Interviewer: How does a nanobody hold a surface where an aromatic ring, charged side chains and small alanines lie close together? That is the problem posed by this site on bacillithiol system protein YtxJ, from an unclassified Planctomycetota bacterium.

The target sequence: MTTSREIQLPSDPAAAAAALREASMETDVVVFKKSPICPVSTRAEFEFKTWLKSVPDSETTRFAMIDVIAEKPLARGLTAELGIDHQSPQALWFSGGEMSWHDSHGALTRDRFAAGAGA

The starting nanobody: QVQLVESGGGLVQAGGSLRLSCAASRRTSNIIIMAWFRQAPGKEREFVAKIRLKRDTTTYGDSVKGRFTISRDKGKNTVYLQMDSLKPEDTAVYYCAALERLSGYRGGRGRLYWGQGTQVTVSS

Folding the sequences together gives this model.
């Protein structure tokens, strides 16, 4: 099974949004925003990583991780660039050059990631 | 609220075929993905196939790729799963799922709906 590839985001929020949009023209990109101090985020991260291990070989989805504490300007600025509220945990889906949707908190389950990936 | 109704499950011999159907209760563009998952006894529910309704883009789980085909009726929120070359390992309850983008939420948040499931049993 081929593992999904992690990408690194620019620290500048506008540049990160542009990089995500551009990268999503080639493959879907999922951004997972996590907090090390929140039990909801810990559960969501487990669900996210479990899904990543199950991504089909035929799917070349890439992903990025943002620690909302250690990378606060990026975490807050990226959602501001996208016109949505900051949440933690939060996942953002990019497909075809645009953010196709986002979800947060208890909605972040492995089945939700599987259904949302490739959108 | 979206209700999903599956049909087409049953008993079939290995090597055979079945076609599952799933109809969504609403005709709205807010449903953006329809998908199939399955759960065998004692196992975690696993992804089988999905179709992005706007572009008809399909994705398959590795264990079913090449044998299963997901399709849909244009103009309806109905999807099908054609299952060919069935194996005993395909025995499971098959669930239809739909991802709806919620119009009241900023940025297009989604809600995942589930059908009741339909049993597929493949005998050797």
């Amino acid at each position: 099974m081929t593992t999904s590839r992690e990408i690194q985001l620019p620290s500048d929020p506008a540049a990160a949004a542009a990089a995500l949009r551009e990268a999503s023209m080639e493959t879907d990109v999922v951004v997972f925003k996590k907090s090390p101090i929140c039990p909801v985020s810990t559960r969501a991260e487990f669900e996210f990583k479990t899904w990543l291990k199950s991504v089909p070989d035929s799917e070349t989805t890439r992903f990025a991780m943002i620690d909302v504490i250690a990378e606060k300007p990026l975490a807050r600025g990226l959602t501001a660039e996208l016109g949505i509220d900051h949440q933690s945990p939060q996942a953002l889906w990019f497909s075809g050059g645009e953010m196709s949707w986002h979800d947060s908190h208890g909605a972040l389950t492995r089945d939700r990631f599987a259904a949302g990936a490739g959108a | 609220q979206v209700q999903l109704v599956e049909s087409g499950g049953g008993l079939v011999q290995a090597g055979g075929s079945l076609r599952l159907s799933c109809a969504a209760s609403r005709r709205t563009s807010n449903i953006i993905i329809m998908a199939w998952f399955r759960q065998a006894p004692g196992k975690e529910r696993e992804f089988v196939a999905k179709i992005r309704l706007k572009r008809d883009t399909t994705t398959y789980g590795d264990s079913v790729k090449g044998r299963f085909t997901i399709s849909r009726d244009k103009g309806k929120n109905t999807v099908y799963l054609q299952m060919d070359s069935l194996k005993p390992e395909d025995t499971a309850v098959y669930y239809c799922a739909a991802l709806e983008r919620l119009s009241g939420y900023r940025g297009g948040r989604g809600r995942l709906y589930w059908g009741q499931g339909t049993q597929v049993t493949v005998s050797s």

Designer: Every structure and outcome here is computed, with no experimental confirmation. Numbering is sequential along each chain, not an antibody scheme. The binder starts against a target strand carrying Trp101 and a helix running from Arg110 to Gly116. Each variant alters the parent, the best binder so far.

Interviewer: Should threonine 59 to leucine with leucine 99 to tryptophan go into affinity maturation?

Designer: No, predicted binding is far worse, and no reliable pose emerges. In the parent, CDR3's Leu99 rests against target Trp101 and Arg112, while CDR2's Thr59 grazes target Glu59. Tryptophan may be too bulky, but either substitution could be responsible.

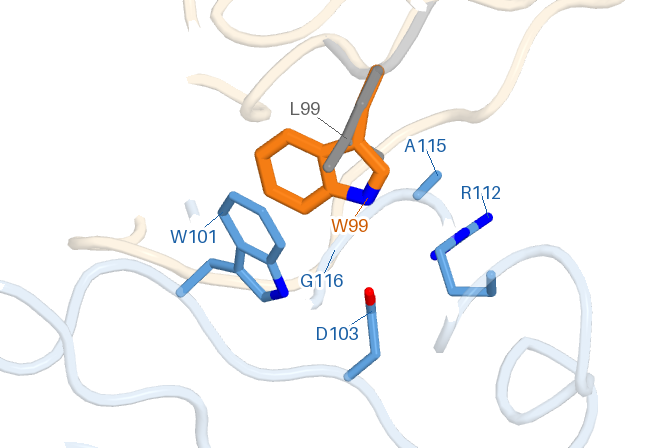
Leucine 99 to tryptophan, overlaid on the parent's pose near target Trp101 and Arg112, with the old side chain gray, the new orange and target residues blue. These views use one predicted model apiece and draw its polar contacts as dashes; some don't hold up in repeat predictions, and the text doesn't count them.

Interviewer: Judge isoleucine 32 to threonine: does predicted binding drop?

Designer: No, it holds steady. This CDR1 residue trades contact with target Trp101 for Gly118, suggesting that its hydrophobic contact with the ring is dispensable. The parent stays.

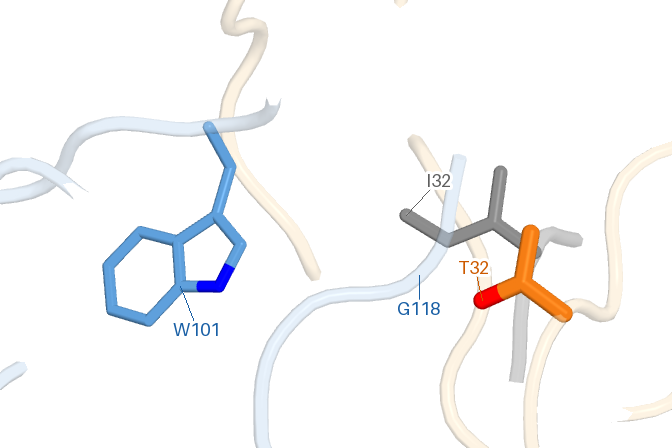
Isoleucine 32 to threonine, with target Trp101 and Gly118.

Interviewer: Would threonine 59 to serine with leucine 112 to phenylalanine strengthen the grip?

Designer: No, modelled binding stays roughly level, so neither is kept. Binder Ser59 remains marginal, while Phe112 keeps leucine's contact with target Arg112 and exchanges Asp111 for Ala115. The ring seems merely to redistribute packing.

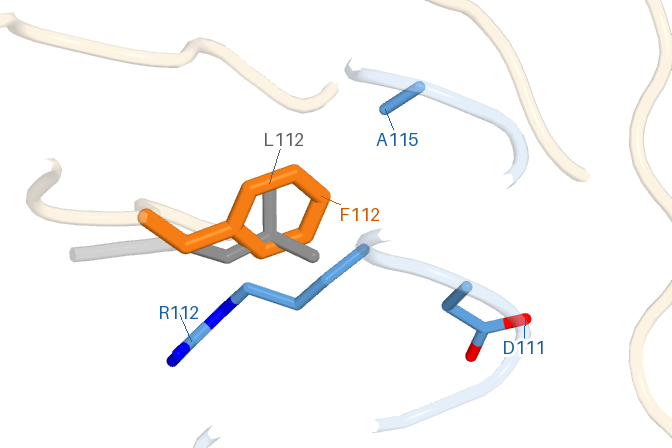
Leucine 112 to phenylalanine, with target Asp111, Arg112 and Ala115.

Interviewer: Does lysine 50 to glutamine with leucine 99 to glutamine reduce affinity?

Designer: Yes, predicted affinity falls sharply, leaving no dependable pose. The parent's Lys50, in CDR2, hydrogen-bonds to the target backbone at Ala114, Ala115 and Ala117. Losing those bonds, leucine's hydrophobic packing, or both could explain it.

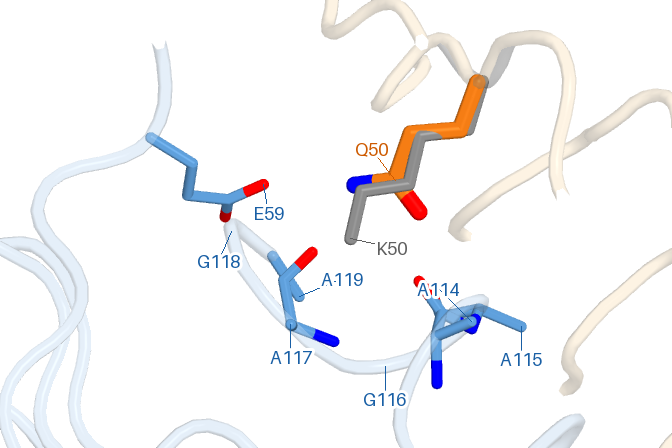
Lysine 50 to glutamine, overlaid on the parent's pose near target Ala114, Ala115 and Ala117.

Interviewer: Does leucine 99 to glutamine with arginine 101 to glutamine make the binder stickier?

Designer: No, it is predicted to be far less sticky, and its placement is uncertain. Binder Arg101 only brushes target Ser100 in the parent, so I suspect the polar amide replacing leucine beside target Trp101, though that substitution is not isolated.

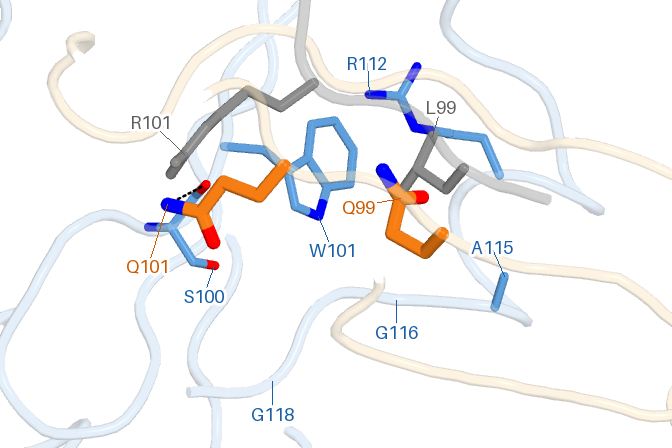
Leucine 99 and arginine 101 to glutamine, with target Ser100, Trp101 and Arg112.

Interviewer: Tell me whether isoleucine 33 to phenylalanine with arginine 111 to histidine leaves binding better or worse.

Designer: Far worse in the prediction, without a trustworthy pose. The parent's Ile33, in CDR1, lies against target Trp101 and Ala119, where a ring may not fit. Binder Arg111 has no stable target contact, but replacing it could disturb CDR3.

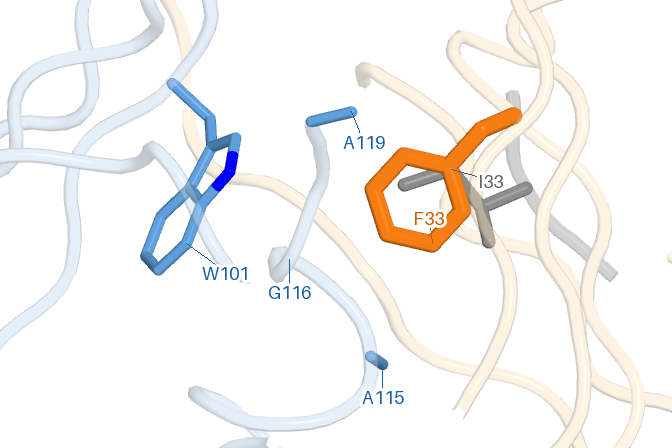
Isoleucine 33 to phenylalanine, with target Trp101 and Ala119.

Interviewer: Should isoleucine 33 to aspartate with threonine 59 to asparagine go forward?

Designer: No, the pair is expected to undermine binding severely. Binder Asn59 gains a hydrogen bond to target Glu59, but Asp33 only skims the helix end, and binder positions 32, 33 and 99 all lose target Trp101. A carboxylate plausibly suits the carbonyl oxygens at that helix end poorly.

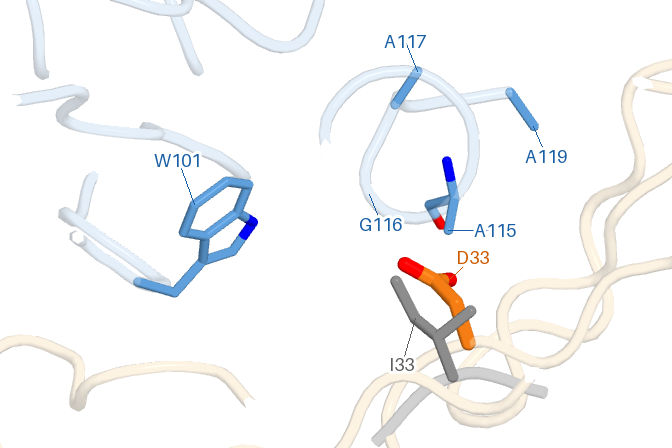
Isoleucine 33 to aspartate, with target Trp101, Ala115, Gly116 and Ala117.

Interviewer: Judge arginine 55 to phenylalanine with arginine 101 to glutamine: does binding drop?

Designer: Yes, predicted binding drops. Binder position 55 has no lasting contact either way, and Gln101 turns a glancing touch into a hydrogen bond with target Ser100's backbone. The contacts do not explain the loss.

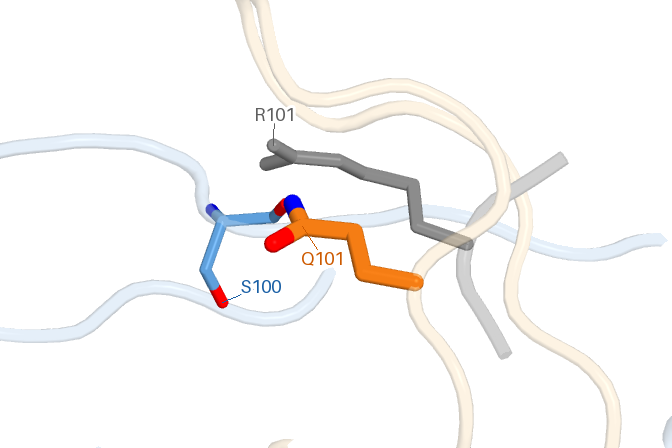
Arginine 101 to glutamine, with target Ser100.

Interviewer: Would isoleucine 32 to threonine with leucine 99 to phenylalanine strengthen the grip?

Designer: Yes, the modelled grip strengthens, and this becomes the parent. Binder Phe99 retains target Trp101 and Arg112 and adds Ala115, Gly116 and Ala119, apparently filling space beside those small residues. Binder Thr32 leaves target Trp101. Since that substitution alone is neutral, phenylalanine probably supplies the gain.

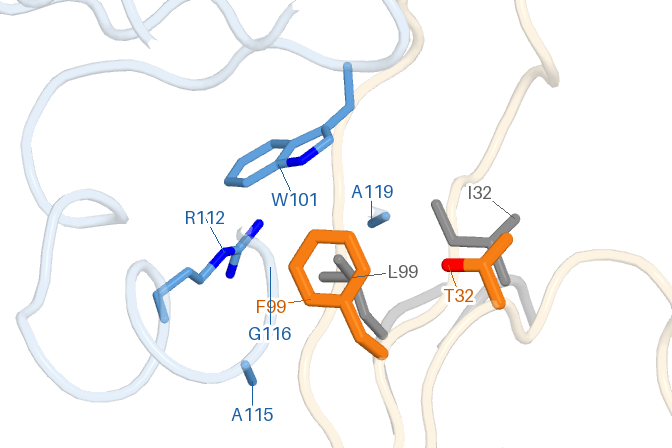
Leucine 99 to phenylalanine and isoleucine 32 to threonine, with target Trp101, Arg112, Ala115, Gly116 and Ala119.

Interviewer: Does serine 29 to isoleucine with isoleucine 33 to asparagine reduce affinity?

Designer: No, computed affinity rises, and both carry forward. Binder position 33 exchanges packing against target Ala119 for hydrogen bonds to the backbone of Ala115 and Ala117. Unlike aspartate, asparagine can donate to carbonyls, which may explain the gain. Binder position 29 makes no stable contact before or after, but could contribute indirectly.

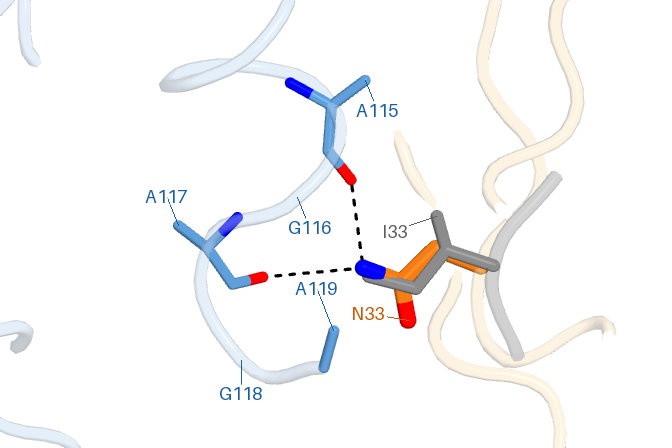
Isoleucine 33 to asparagine, with target Ala115, Ala117 and Ala119.

Interviewer: Does glycine 110 to arginine make the binder stickier?

Designer: No, far less sticky by prediction, with no convincing pose. In the parent, the backbone of CDR3's Gly110 hydrogen-bonds to target Asp103 and Arg112. A long, positive side chain may crowd that spot and repel the target's arginine.

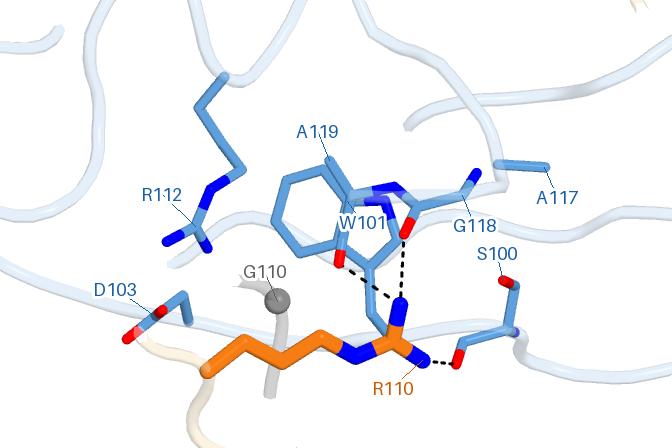
Glycine 110 to arginine, with target Trp101, Asp103 and Arg112.

Interviewer: Is binding better or worse after lysine 50 to serine with arginine 106 to asparagine?

Designer: Predicted binding is far worse. Binder Ser50 loses lysine's salt bridge to target Glu59, backbone bonds to Ala114 and Ala117, and packing against Ala115. Binder Asn106 hydrogen-bonds to the backbone of target Leu82, which arginine only grazes. Serine is probably too short to anchor the helix end, although the two effects are not separated.

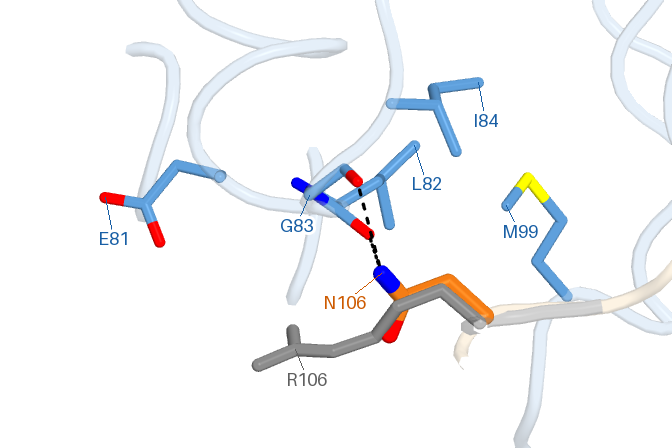
Arginine 106 to asparagine, with target Leu82, Ile84 and Met99.

Interviewer: Should glycine 110 to serine go into affinity maturation?

Designer: Yes, it is predicted to boost binding, and it joins the parent. Binder Ser110 keeps the backbone bonds to target Asp103 and Arg112, adds side-chain hydrogen bonds to both, and nestles against Trp101. A small hydroxyl, able to donate and accept, seems well matched to that charged pair.

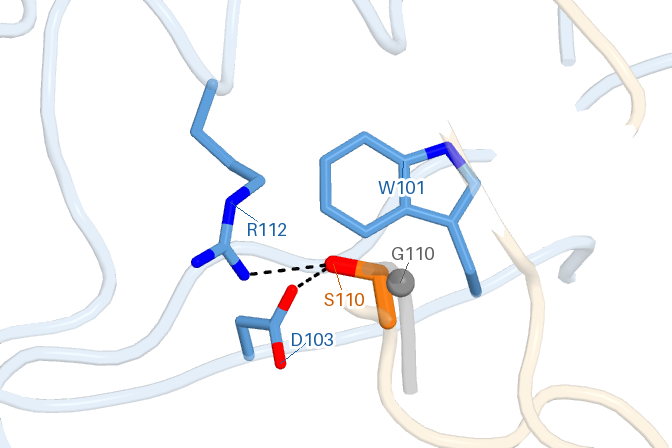
Glycine 110 to serine, with target Trp101, Asp103 and Arg112.

Interviewer: Judge threonine 59 to phenylalanine with glycine 107 to glutamine: does binding drop?

Designer: No, modelled binding holds steady, and the parent stays. Binder position 59 shifts from target Pro56 to Ser58 and Glu59, while Gln107 loses glycine's backbone bond to target His102. Gains elsewhere, including a salt bridge from binder Arg52 to target Asp28, may compensate.

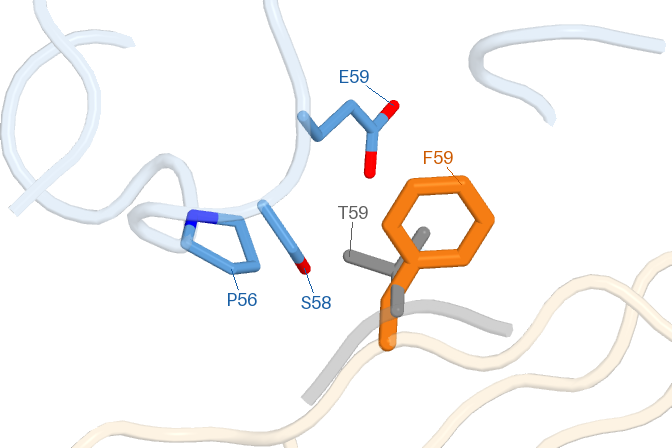
Threonine 59 to phenylalanine, with target Pro56, Ser58 and Glu59.

Interviewer: Would arginine 52 to histidine strengthen the grip?

Designer: No, predicted binding stays about where it is, so histidine is not kept. It leans on target Ala119, whereas arginine just brushes Gly118. This contact with the target's tail seems to add little.

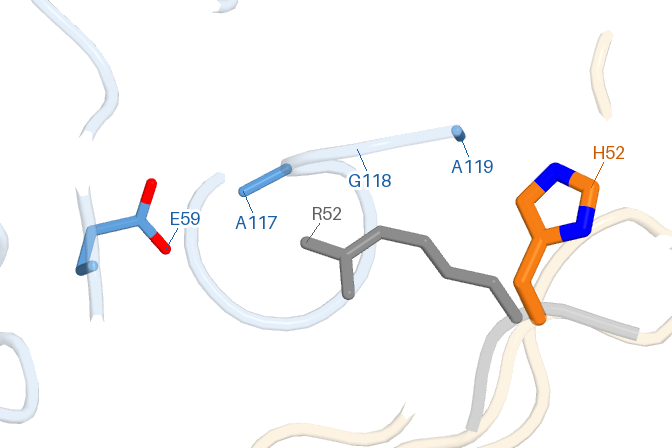
Arginine 52 to histidine, with target Gly118 and Ala119.

Interviewer: Which design comes out best?

Designer: The one combining serine 29 to isoleucine, isoleucine 32 to threonine, isoleucine 33 to asparagine, leucine 99 to phenylalanine and glycine 110 to serine. It is predicted to bind far better than the start, with a confidently modelled interface.

Its sequence: QVQLVESGGGLVQAGGSLRLSCAASRRTINITNMAWFRQAPGKEREFVAKIRLKRDTTTYGDSVKGRFTISRDKGKNTVYLQMDSLKPEDTAVYYCAAFERLSGYRGGRSRLYWGQGTQVTVSS

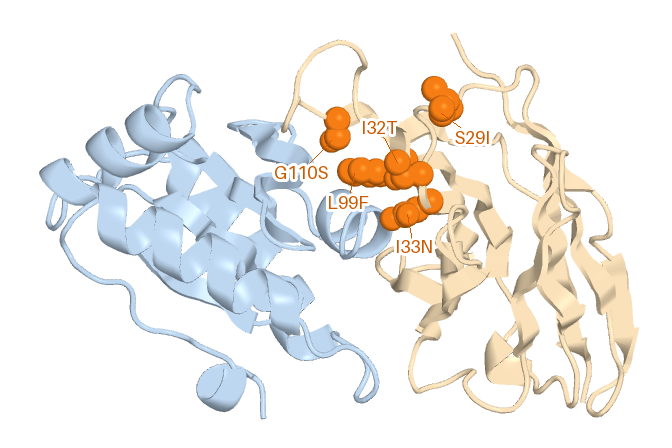
The final complex, with the target pale blue, the binder pale orange and side chains differing from the start as orange spheres.

Interviewer: What does this target want from a binder?

Designer: The predictions favor phenylalanine at binder position 99, between target Trp101 and the helix, and a small hydroxyl at binder position 110, bridging target Asp103 and Arg112. They also appear to favor hydrogen-bond donors at the helix end, binder Asn33 and Lys50, though that evidence comes from paired substitutions. The framework's Phe37, Arg45, Phe47 and Trp114 contact the helix around target Asp111 and Ala114, but remain untested.

The predictions argue against arginine at binder position 110. Less certainly, because each comes with another substitution, they disfavor tryptophan or glutamine at 99, phenylalanine or aspartate at 33, and shorter, neutral replacements for Lys50.